User: The target is the replication protein A 70 kDa DNA-binding subunit from Striga asiatica: MARFFGTLADVNRATQPFLTLRVVCILESNFELQSNNNIQILFHDEHGSRINAIIRSPSVGLYQDVFKLGKVYVIHNYNVEFNNQRINTTGNRWMLVLNSRTKIYSRAMETFHQH

The starting nanobody is: QVQLVESGGGSVQAGGSLRLSCAASGNINLDMLIGWFRQAPGKEREGVAALFADDGVEYYADSVKGRFTVSLDNAKNTVYLQMNSLKPEDTALYYCAAFELLLPIRRSGPAHYDYWGQGTQVTVSA

Where do they meet?

Reply: All structures and binding outcomes here are computed predictions, not laboratory measurements. The nanobody's CDR3 pairs with the target strand running from Lys103 to Ser106, while binder Leu33, Phe37 and Tyr59 cover an aromatic patch including target Phe4, Phe5 and Phe18. Numbering is sequential along each chain, not by antibody convention.

User: Round one mutates the binder with F52I, E100R and Y113S. Phe52 rests on target Lys103, Glu100 grazes Tyr105 and Ser106, and Tyr113 meets Ala108. What happens?

Reply: The combination is predicted to be advantageous and becomes the parent sequence, the base for further mutations. Arg100 and Ser113 both form backbone hydrogen bonds with target Ser106, while Ile52 makes only glancing contact. Better strand pairing may explain the gain, though no mutation is isolated.

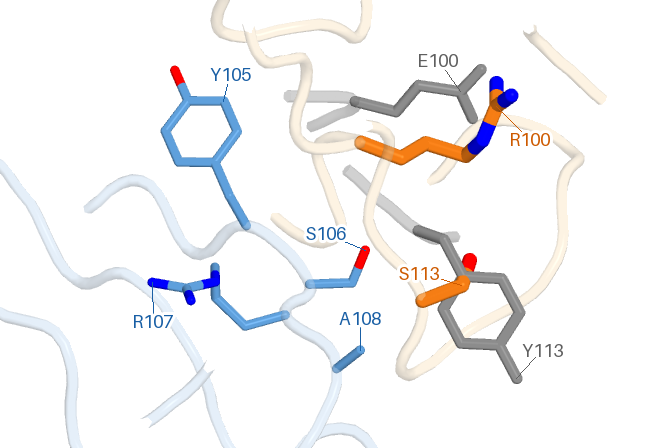
Y113S and E100R near target Ser106 and Ala108, with old side chains gray, new ones orange and target residues blue. Here and below, any dashes link polar atoms that lie close in one sampled model; the discussion ignores those that don't recur across predictions.

User: What about L102I, S113G and D114E? Leu102 touches target Tyr73 and Ile104 through Ser106, and Ser113 bonds to Ser106. Asp114 forms a salt bridge with target Arg107 and hydrogen bonds with Ala108 and Thr111.

Reply: These are predicted to be damaging. Glu114 keeps the salt bridge but loses the Thr111 bond, and Ile102 loses Ser106. The longer acid may fit less well, although the others could contribute.

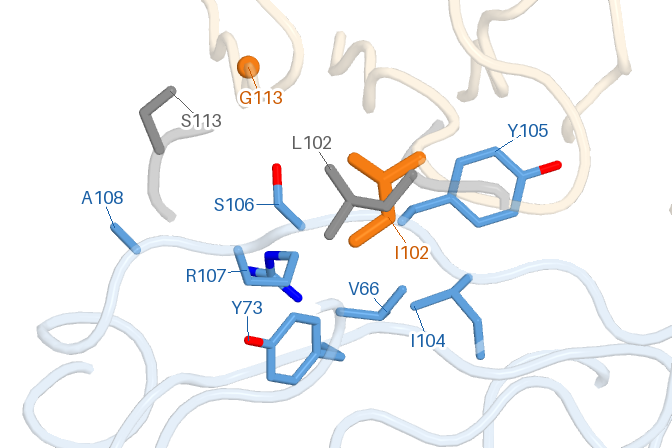
L102I and S113G near target Tyr73, Ile104 and Ser106.

User: And L33K, F99Y and R100M? Leu33 sits against target Phe5, Phe18 and Tyr105, Phe99 against Tyr105 and Arg107, and Arg100 pairs with Ser106.

Reply: The prediction is that they are severely damaging. No reliable complex emerges, so contacts cannot explain it. Placing a charged lysine among aromatic rings is one plausible cost.

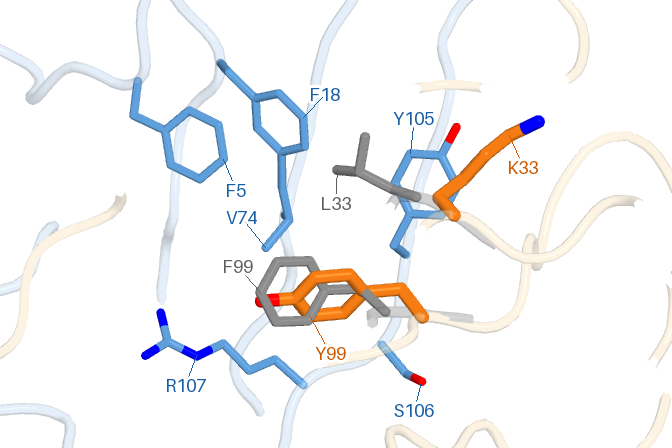
F99Y and L33K near target Phe5, Phe18 and Tyr105.

User: How does P104K fare alone? Pro104 only skims target Ser100, Thr102 and Lys103.

Reply: It is predicted to be damaging. Lysine brushes target Val66, while neighboring binder Leu103 loses its packing on Val66 and Ile104 and its backbone bond to Ile104. Proline's rigidity probably helps position that neighbor.

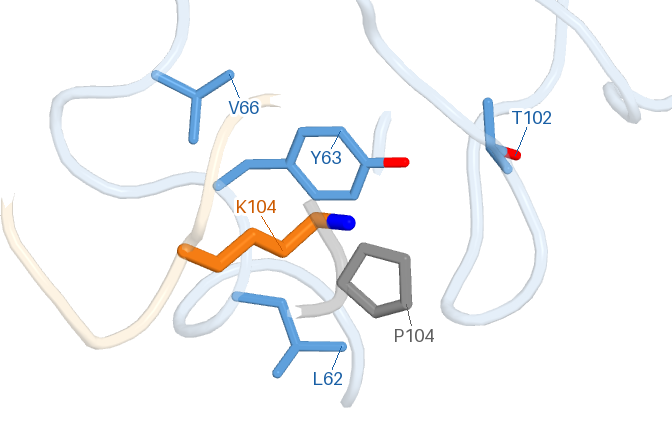
P104K near target Val66 and Thr102, with the old binder overlaid on the new pose.

User: Next come L33P, I52D and F99V. Leu33 covers the aromatic patch, Ile52 grazes target His76, Lys103 and Tyr105, and Phe99 meets Tyr105 and Arg107.

Reply: Together they are predicted to be highly damaging. The nanobody cannot be placed with confidence. Losing hydrophobic cover around target Tyr105 may be responsible.

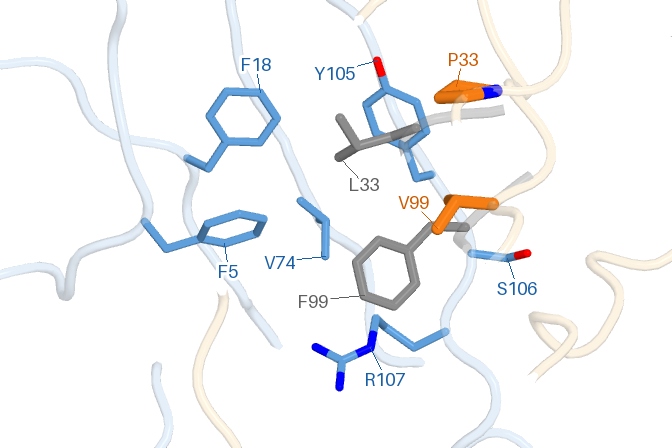
F99V and L33P near target Phe18, Tyr105 and Arg107.

User: What of L101R and H112P? Leu101 lies against target Lys103 and Tyr105. His112 contacts target Lys68, Lys71 and Tyr73, hydrogen-bonding to the tyrosine.

Reply: A strongly damaging effect is predicted. Arg101 keeps Tyr105 but brings its positive charge close to target Lys103, and Pro112 trades histidine's partners for target Ser106. Repulsion and lost packing could both matter.

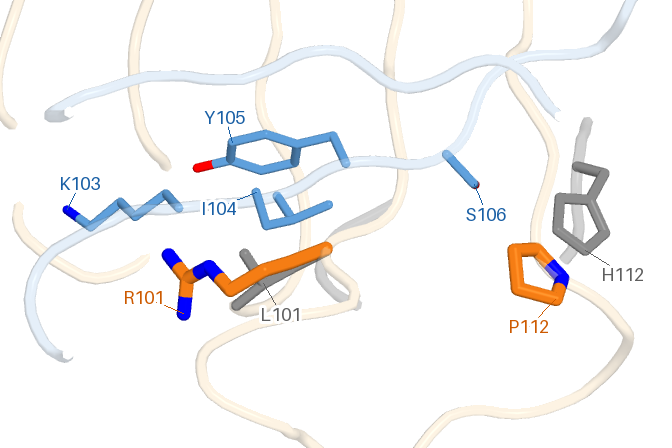
H112P and L101R near target Lys103 and Ser106, with the old binder overlaid on the new pose.

User: How about R100N, P110L and D114I? Arg100 pairs with target Ser106, Pro110 has no stable contact, and Asp114 engages target Arg107, Ala108 and Thr111.

Reply: This round is predicted to be very damaging, leaving no dependable binding arrangement. Isoleucine cannot replace aspartate's salt bridge or side-chain hydrogen bonds, a likely contributor.

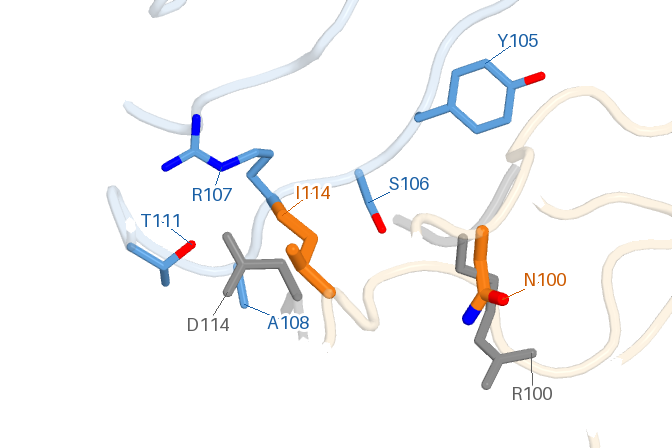
D114I and R100N near target Ser106, Arg107 and Thr111.

User: Suppose D114I, removing that same aspartate, comes with A50L. Ala50, in CDR2, lightly touches target Phe4.

Reply: That too is predicted to be severely damaging, with no convincing complex. Suspicion of D114I grows, but leucine might also crowd target Phe4.

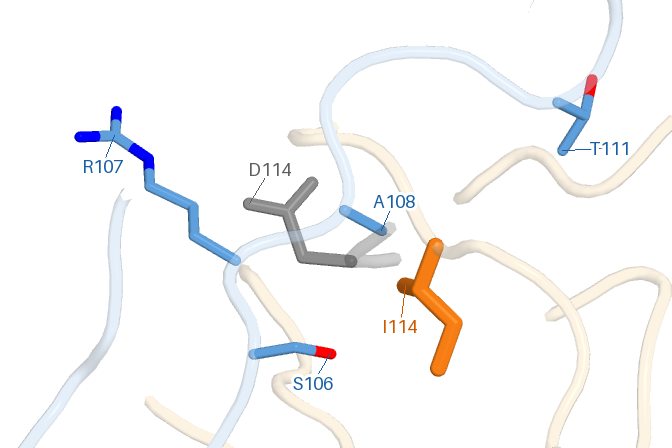
D114I near target Arg107, Ala108 and Thr111.

User: What do L101P, H112P and S113P do? Leu101 meets target Lys103 and Tyr105, His112 meets Lys68, Lys71 and Tyr73, and Ser113 bonds to Ser106.

Reply: They are predicted to be highly damaging. The nanobody shifts, Pro112 and Pro113 make no lasting contact, and binder Arg100 loses its bond to target Ser106. Proline restricts the backbone and lacks an amide hydrogen, so these probably distort the paired loop.

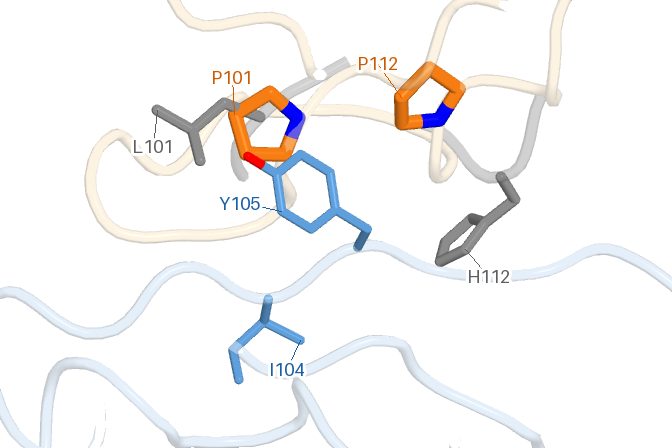
H112P and L101P near target Ile104 and Tyr105, with the old binder overlaid on the new pose.

User: And L102V with I105G? Leu102 pairs with target Ile104 and touches Tyr73, Tyr105 and Ser106. Binder Ile105 has no consistent partner.

Reply: This pair is predicted to be advantageous and joins the first round's mutations in the parent sequence. Val102 keeps the backbone bond and strand packing, while Gly105 makes no steady contact. The contacts don't explain the gain. Valine's preference for strands or glycine's freedom to turn might help.

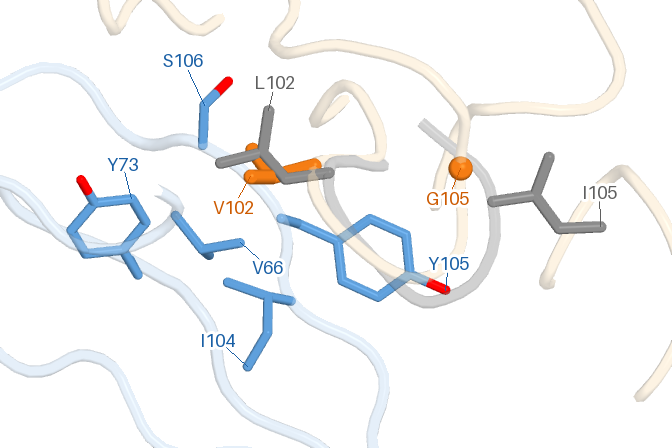
L102V and I105G near target Tyr73, Ile104 and Tyr105.

User: What follows from L33I and S113L? Leu33 touches target Phe5, Phe18 and Tyr105, and Ser113 bonds through its backbone to Ser106.

Reply: The predicted effect is strongly damaging. Leu113 retains the bond, but Ile33 loses Phe5, and binder Glu44 lies near the like-charged target Glu46. Isoleucine's branching may suit the aromatic patch poorly, though S113L could share the blame.

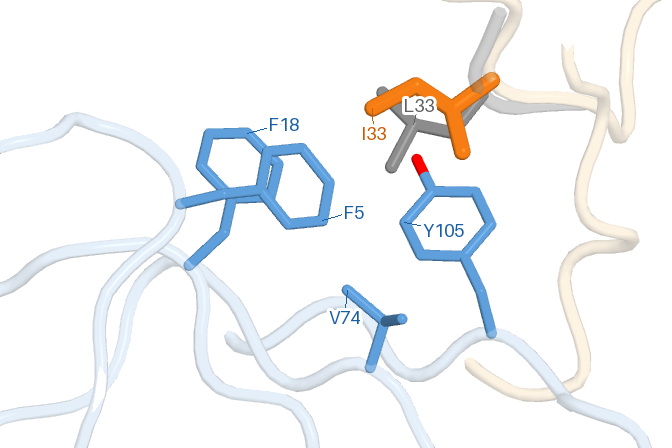
L33I near target Phe5, Phe18 and Tyr105.

User: How about L103Y? Leu103 rests on target Tyr63, Val66 and Ile104, and pairs with the Ile104 backbone.

Reply: It is predicted to be advantageous and enters the parent sequence. Tyr103 keeps those contacts, reaches target Leu62, Ser100 and Thr102, and hydrogen-bonds to the Ser100 backbone. The larger ring seems to fill this hydrophobic surface better, with a hydroxyl suited to its polar edge.

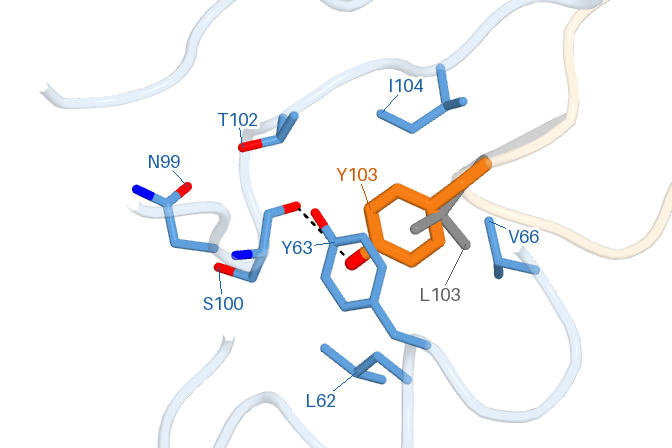
L103Y near target Leu62, Tyr63, Val66 and Ser100.

User: Consider P104D, H112E and D114W. Pro104 now touches target Lys103, His112 meets Lys68, Lys71 and Tyr73, and Asp114 holds Arg107, Ala108 and Thr111.

Reply: These are predicted to be severely damaging, and no trustworthy placement results. Adding acids near target lysines apparently cannot offset losing the proline, histidine and aspartate together.

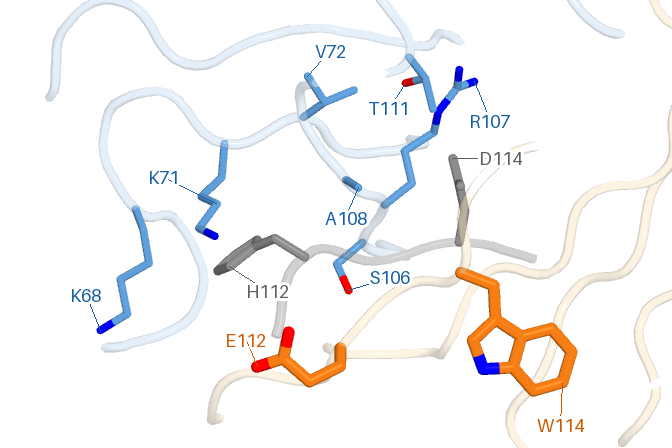
D114W and H112E near target Lys68, Lys71 and Arg107.

User: And L33T with D114F? Leu33 lies on the aromatic patch, and Asp114 bridges to target Arg107.

Reply: A very damaging result is predicted, without a well-defined complex. Threonine offers less hydrophobic surface and phenylalanine has no charge, so either could be responsible.

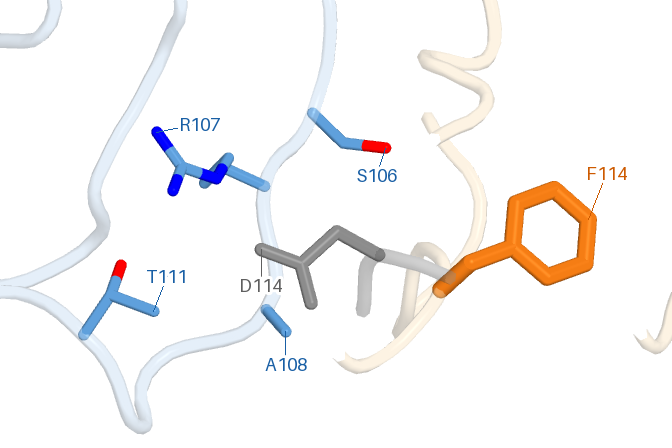
D114F near target Arg107, Ala108 and Thr111.

User: What does I28T do? Ile28, in CDR1, has no persistent target contact.

Reply: It is predicted to be tolerated, with essentially no change, and the parent sequence stays. Thr28 also lacks a partner, which probably explains the indifference.

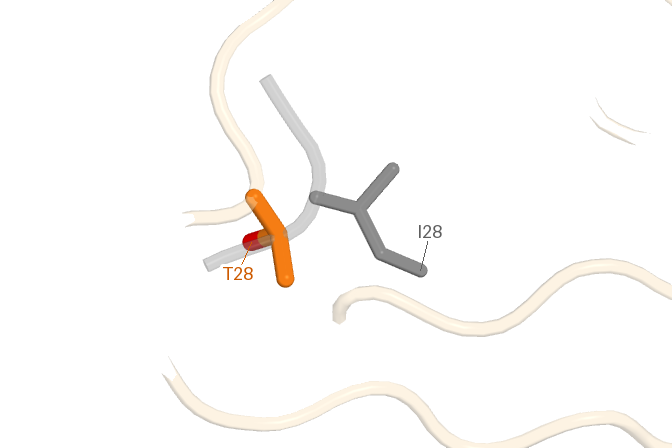
I28T, with no target residue close enough to draw.

User: And R106S? Binder Arg106 has no stable target contact in the parent sequence.

Reply: This is predicted to be tolerated but neutral, and it is not kept. The serine finds no partner either. Binder Glu44 picks up target His115, with no evident benefit.

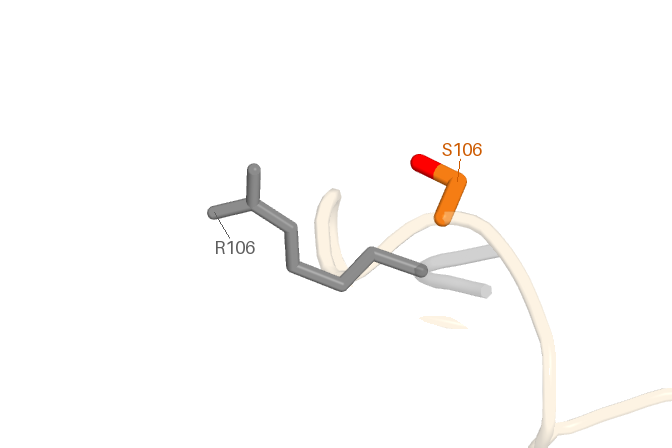
R106S, with no target residue near enough to show.

User: What about P104K with D114E? Pro104 touches target Lys103, and Asp114 engages Arg107, Ala108 and Thr111.

Reply: Together they are predicted to be strongly damaging. The nanobody shifts, and Lys104 takes over target Leu62 and Tyr63 from binder Tyr103. Glu114 again keeps the salt bridge but loses Thr111. The new contacts seem a poor exchange for those displaced.

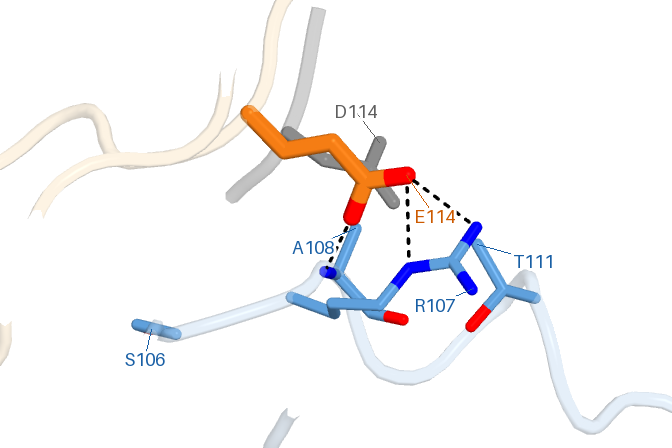
D114E near target Arg107, Ala108 and Thr111.

User: Which design comes out best?

Reply: The one carrying F52I, E100R, L102V, L103Y, I105G and Y113S, predicted to be far better than the start: QVQLVESGGGSVQAGGSLRLSCAASGNINLDMLIGWFRQAPGKEREGVAALIADDGVEYYADSVKGRFTVSLDNAKNTVYLQMNSLKPEDTALYYCAAFRLVYPGRRSGPAHSDYWGQGTQVTVSA

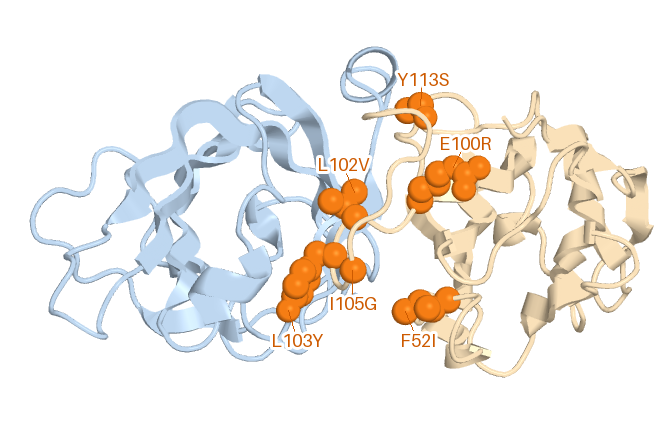
The whole final complex, with the target pale blue, the binder pale orange and mutated side chains as orange spheres.

User: What does this target want from a binder?

Reply: The predictions favor a CDR3 whose backbone bonds to target Ile104 and Ser106 through binder positions 100, 102, 103 and 113. Compact valine suits 102, and tyrosine at 103 is the only gain traced to a single mutation. Proline at 104 appears to hold that stretch in place.

They also favor a short acid at binder 114, reaching both target Arg107 and Thr111. Hydrophobic binder Leu33, Phe99 and Leu101 surround target Tyr105, binder Phe37 and Tyr59 cover the aromatic patch, and binder His112 lies against target Tyr73. These preferences rest on contacts and combined mutations, so they are less certain.

The predictions argue against lysine at binder 104 and, more tentatively, against replacing Leu33 or Asp114, placing positive charge at 101, or putting proline at 101, 112 or 113. Binder positions 28 and 106, which lack steady contacts, accept the small polar residues tried.